# Mutations in a nanobody designed against a Planctomycetia carrier domain

The starting design is a 124-residue nanobody (VHH) that rests all three CDR loops against a carrier domain-containing protein from Planctomycetia.

Target sequence: MRTTDELLEALGNVVRQTFPDRDFPDSVDLDTRAFGDLGLASIDLVVLAERLDAHFGRRLPFGVFLKGLRDRGAEDLSLGDLVAFLQQHAG

Starting nanobody: QVQLVESVGGLVQPGDSLRLSCAASGPSVEISFWAWFRQVPGKEREFVSHILWEPWINYADSVEGRFTISRDSAKRTVYLQMNTLAPEDTAAYYCAAYSFDDGDDGDYDRYLSWGQGTLVTVSS

Residues are numbered sequentially along each chain, not by an antibody scheme. All structures and binding effects described here are computed, not measured.

In CDR1, E30 forms a salt bridge with target R70, and F33 lies against target S42, V46 and L66. CDR2 reaches from target F35, A41 and S42 to the loop spanning A74 to L77. CDR3 covers target I43, V46 and the stretch from R59 to L66, while its R110 pairs with target E50 and D53. Each candidate is compared with the baseline, the best design up to that point.

## 1. P55G

P55 in CDR2 rests against target E75. With glycine there, the prediction is essentially unchanged, and the baseline stays. G55 only grazes target A74 and E75. Binder W56 loses target F35 and A74, but binder N58 and W114 gain contacts that may compensate.

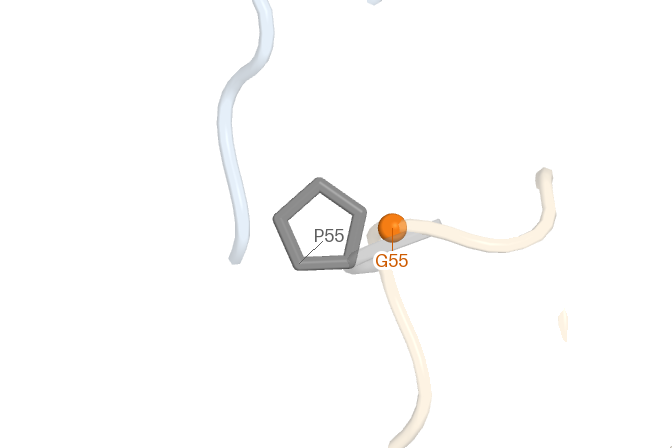
P55G with the old binder laid onto the new pose, the old side chain gray and the new orange; target residues, blue in close-ups, are too distant to appear. Here and below, any dashes link polar atoms that lie close in one sampled model; the text goes by what most predictions agree on, which may be fewer bonds.

## 2. W56M and Y98N

W56 in CDR2 contacts target F35, L69 and A74 to L77, hydrogen bonding to the A74 and E75 backbone. Y98 in CDR3 covers target I43 and V46.

The candidate comes out ahead in the prediction, and both mutations enter the baseline. M56 retains target F35 and A74 to D76 without the hydrogen bonds, and N98 retains V46. Binder F100, R110 and L112 gain target V46, A49 and I43, respectively. Smaller side chains may let CDR3 settle closer, though neither mutation can be credited separately.

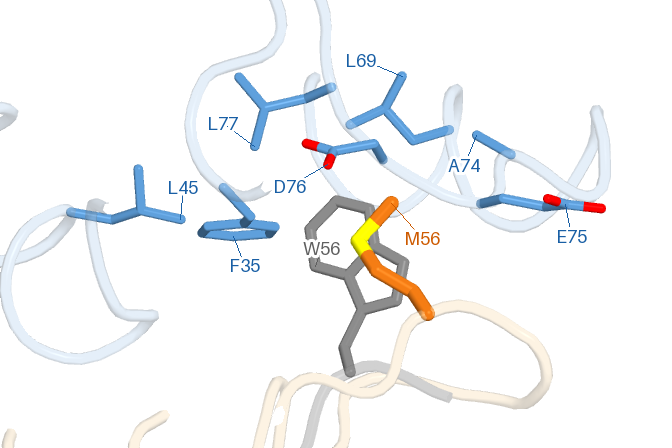
W56M with target F35, L69 and A74 to L77.

## 3. R110M

R110 in CDR3 forms a salt bridge with target D53, hydrogen bonds to the L60 backbone and touches A49 and F62, close to the like-charged R59. Methionine is predicted to destabilize the complex. No reliable pose emerges, probably because this side chain offers length but neither charge nor hydrogen bond donors.

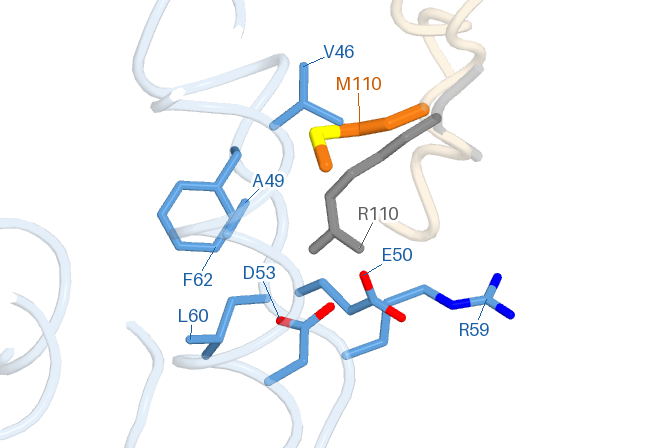
R110M with target A49, E50, D53, R59, L60 and F62.

## 4. L52W and R110K

L52 in CDR2 lightly brushes target F35, S42 and L66, while R110 bridges target D53 and L60. The modelled interface deteriorates. W52 presses against its three neighbours and adds target L45, but K110 holds no lasting contact. Positive charge alone may not replace arginine's branched hydrogen bonding group, although the tryptophan could also be responsible.

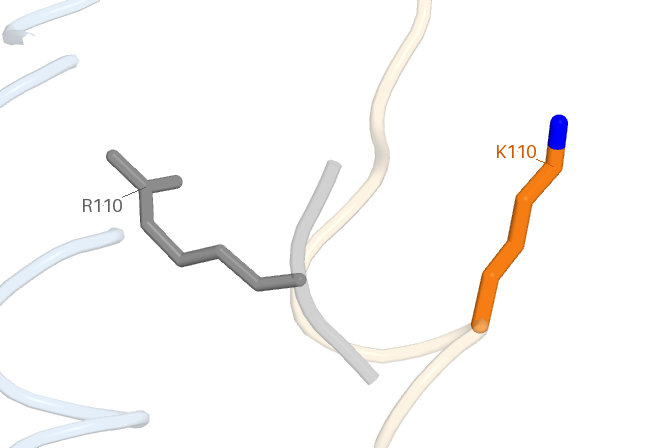
R110K, with the old binder laid onto the new pose.

## 5. N58Y and R110A

N58 in CDR2 touches target F35, and R110 makes its polar links to target D53 and L60. This pair falls behind in the prediction. Y58 keeps target F35, adds G36 and hydrogen bonds to D76, whereas A110 has no persistent partner. Losing the arginine plausibly outweighs those gains.

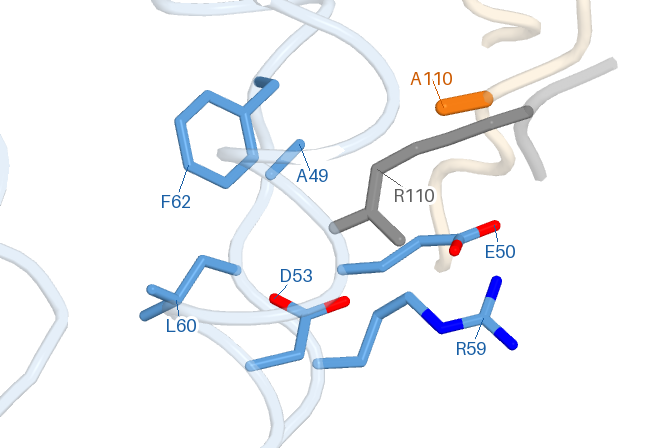
R110A with target A49, E50, D53, R59, L60 and F62.

## 6. S32Y and R110Y

S32 in CDR1 just reaches target L66, and R110 is again paired with target D53. The two tyrosines are predicted to destabilize the complex.

Contacts are nevertheless plentiful. Y32 meets target G63, L66 and K67, Y110 hydrogen bonds to target D53 and the L60 backbone, and binder D109 gains a salt bridge with target R59. A neutral hydrogen bond may be a poor substitute for the D53 salt bridge, but Y32 could share the cost.

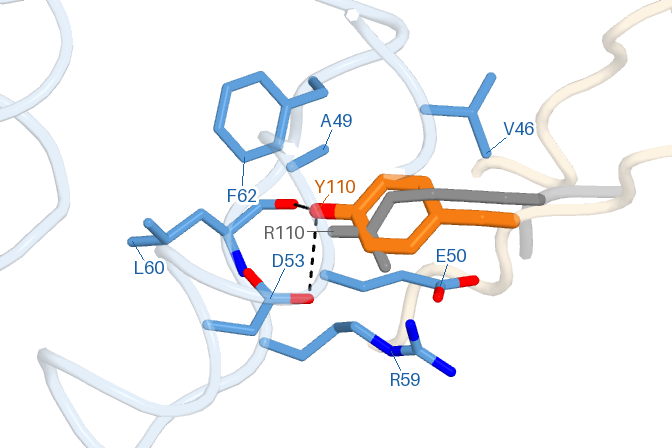
R110Y with target A49, E50, D53, R59, L60 and F62.

## 7. F33M

In the baseline, F33 of CDR1 lies against target S42 and I43. With methionine the modelled interface improves, and F33M is carried forward. M33 keeps target S42 and reaches L45 and L66, while binder L52 gains target S42 and binder N98 gains I43. A flexible chain probably fits between these leucines better than a rigid ring.

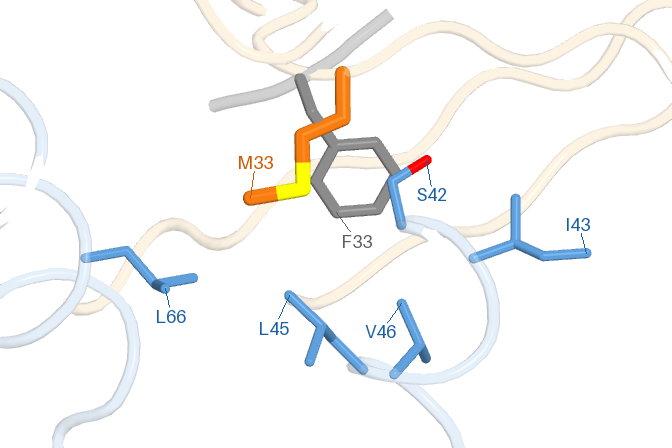
F33M with target S42, I43, L45, V46 and L66.

## 8. H50K and P55A

Both positions are in CDR2. H50 contacts target F35, A41 and S42 and hydrogen bonds to the S42 backbone, while P55 touches target G73 and E75.

The candidate lands far behind in the prediction, without a dependable pose. Since glycine was tolerated at position 55 in an earlier baseline, suspicion falls on lysine, which would put a charge against an uncharged patch.

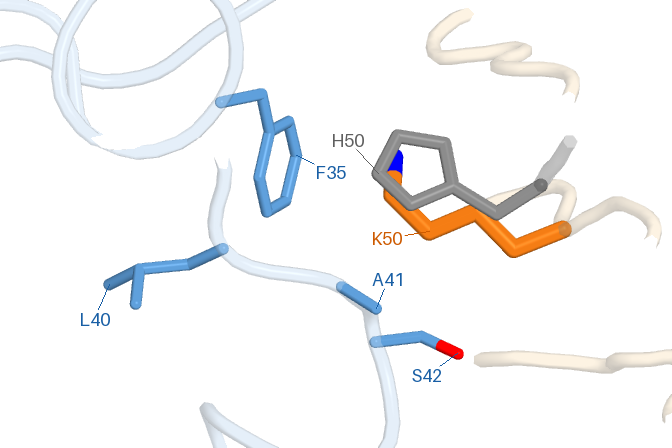
H50K with target F35, L40, A41 and S42.

## 9. M56E and D107N

M56 in CDR2 sits against target F35, A74, E75 and D76, and D107 in CDR3 skims target R59. The modelled interface deteriorates sharply, and the placement becomes uncertain. Glutamate beside the acidic target E75 and D76 would likely be repelled, though a contribution from D107N cannot be excluded.

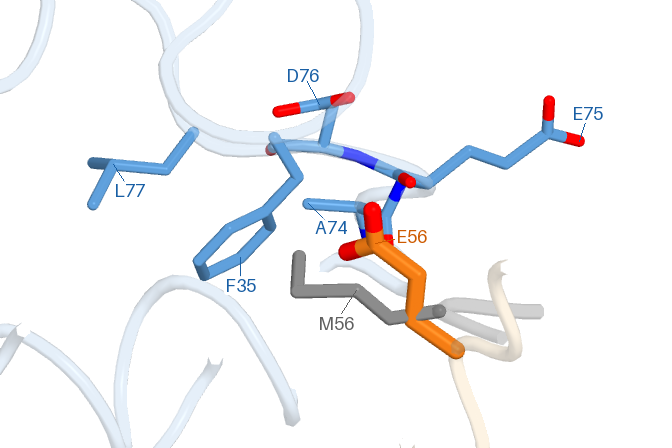
M56E laid onto the earlier design's pose, with target F35 and A74 to L77.

## 10. S32D

S32 in CDR1 has no consistent target contact in this baseline. Aspartate comes out behind in the prediction. D32 is equally detached, so the contacts do not explain the result.

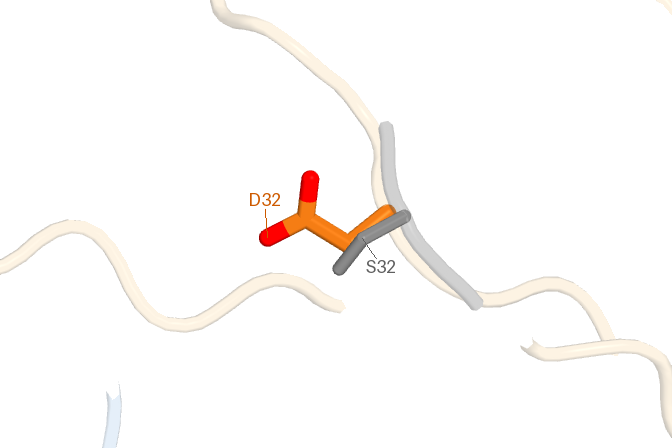
S32D, with no target residue near enough to draw.

## 11. A35F and D102R

Binder A35 in CDR1 grazes target S42 and I43. D102 in CDR3 touches target P61, G63 and V64 and hydrogen bonds to the backbone from F62 to V64.

Together the mutations are predicted to destabilize the complex strongly, and no credible pose remains. Aspartate suits the exposed backbone NH groups at the start of a helix, a role arginine cannot fill. The phenylalanine may also crowd the interface.

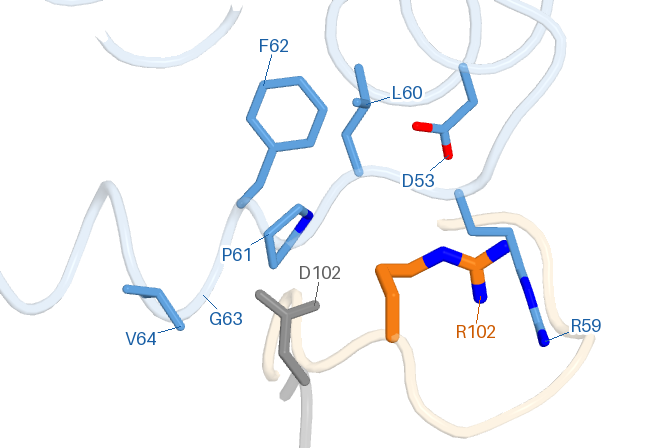
D102R with target D53 and R59 to V64.

## 12. L52F

L52 in CDR2 now contacts target F35 and S42. Phenylalanine puts the candidate far behind in the prediction. Like tryptophan earlier, it also reaches target L45 and L66, but binder M33 loses L66 and binder F100 loses target A49. An aromatic ring here may disturb its neighbours' packing.

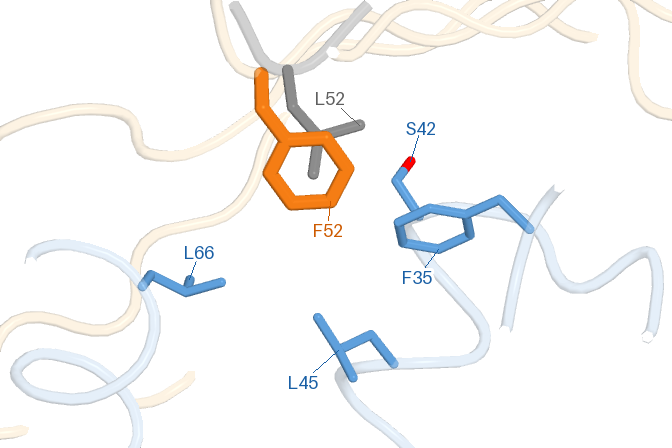
L52F with target F35, S42, L45 and L66.

## 13. N58D and G106P

N58 in CDR2 lightly touches target F35 and D76, while G106 in CDR3 has no regular partner. The modelled interface deteriorates markedly.

The pose shifts, leaving D58 just within reach of target A41 and P106 still unengaged. Binder H50 and L52 both lose target F35. Repulsion from target D76 or a proline-constrained CDR3 could explain the move.

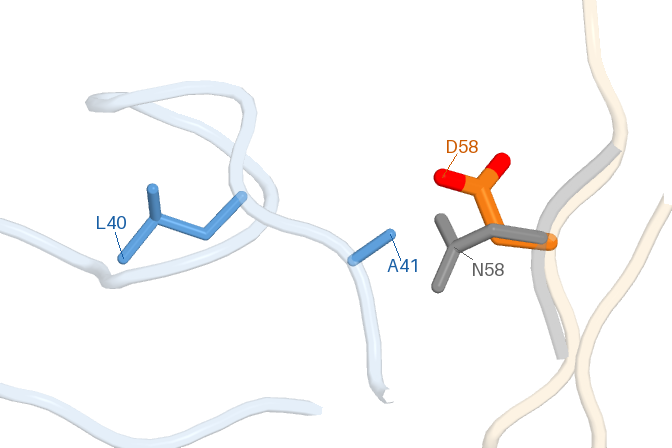
N58D with target L40 and A41, the old binder laid onto the new pose.

## 14. F100N

F100 in CDR3 nestles among target L45, V46, A49, F62 and L66. Asparagine is predicted to destabilize the complex severely. The model finds no secure placement, presumably because a small polar group cannot fill this hydrophobic patch.

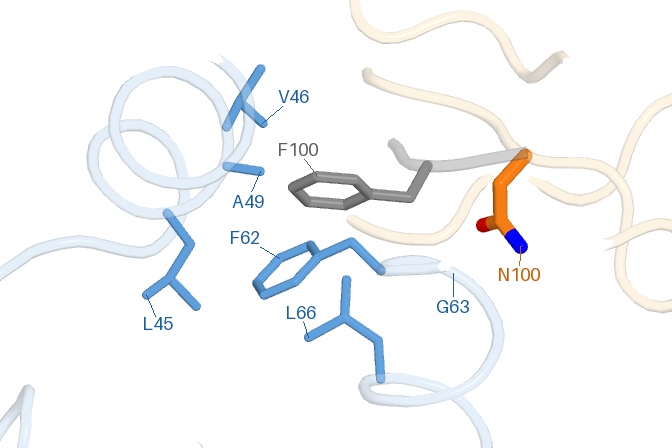
F100N with target L45, V46, A49, F62, G63 and L66.

## 15. S32D and D109K

S32 in CDR1 stays clear of the target, and D109 in CDR3 brushes target R59. The pair comes out ahead in the prediction and joins the baseline.

D32 now grazes target R70, K109 still brushes R59, and binder Y108 gains target P61, while binder N98 and F100 each lose a partner. Because S32D alone fell behind, the gain appears to require D109K, by itself or in combination. These contacts offer no clear reason.

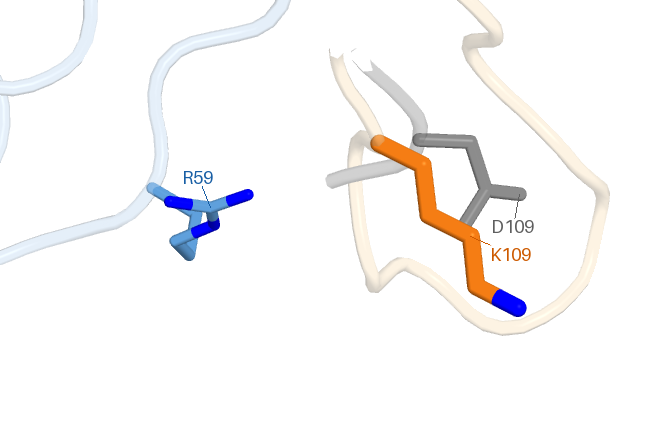
D109K with target R59.

## 16. D102E

D102 in CDR3 touches target P61, G63 and V64 and hydrogen bonds to the G63 and V64 backbone. With glutamate, the modelled interface deteriorates greatly. E102 keeps the charge but sustains no target contact, suggesting that the extra methylene misplaces the carboxylate.

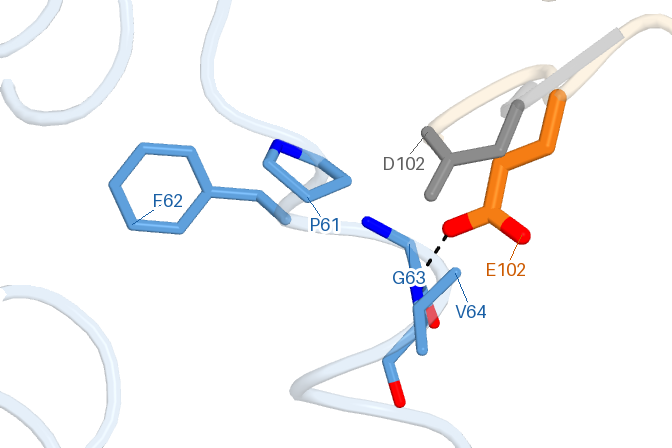
D102E with target P61, F62, G63 and V64.

## The final design and what the target favors

The best design is candidate 15, carrying S32D, F33M, W56M, Y98N and D109K. It comes out far ahead of the start in the prediction, with a confidently modelled interface.

Final nanobody: QVQLVESVGGLVQPGDSLRLSCAASGPSVEIDMWAWFRQVPGKEREFVSHILWEPMINYADSVEGRFTISRDSAKRTVYLQMNTLAPEDTAAYYCAANSFDDGDDGDYKRYLSWGQGTLVTVSS

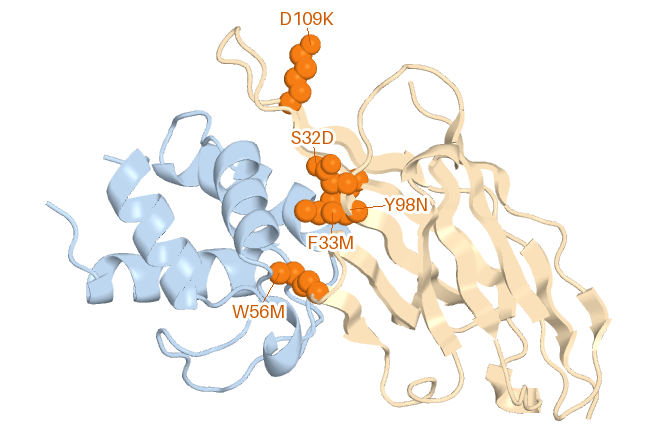
The final complex, with the target pale blue, the binder pale orange and the mutated side chains as orange spheres.

The predictions favor hydrophobic cover for target L45, V46, F62 and L66, supplied by an aromatic F100 and a flexible M33, with binder leucine rather than an aromatic at 52. Around target F35, S42 and the E75 loop, the favored set is binder H50, M56 and N98, the last two tested only together.

Two polar anchors appear to need exact geometry: a short aspartate at binder 102 for the target G63 and V64 backbone, and arginine at binder 110 for target E50, D53 and the L60 backbone.

The predictions argue against replacing either anchor, even with a like charge, or putting a small polar residue at 100. Less certainly, they disfavor lysine at binder 50 and acids at binder 56 or 58, near target E75 and D76. Extra contacts alone do not ensure a better modelled interface.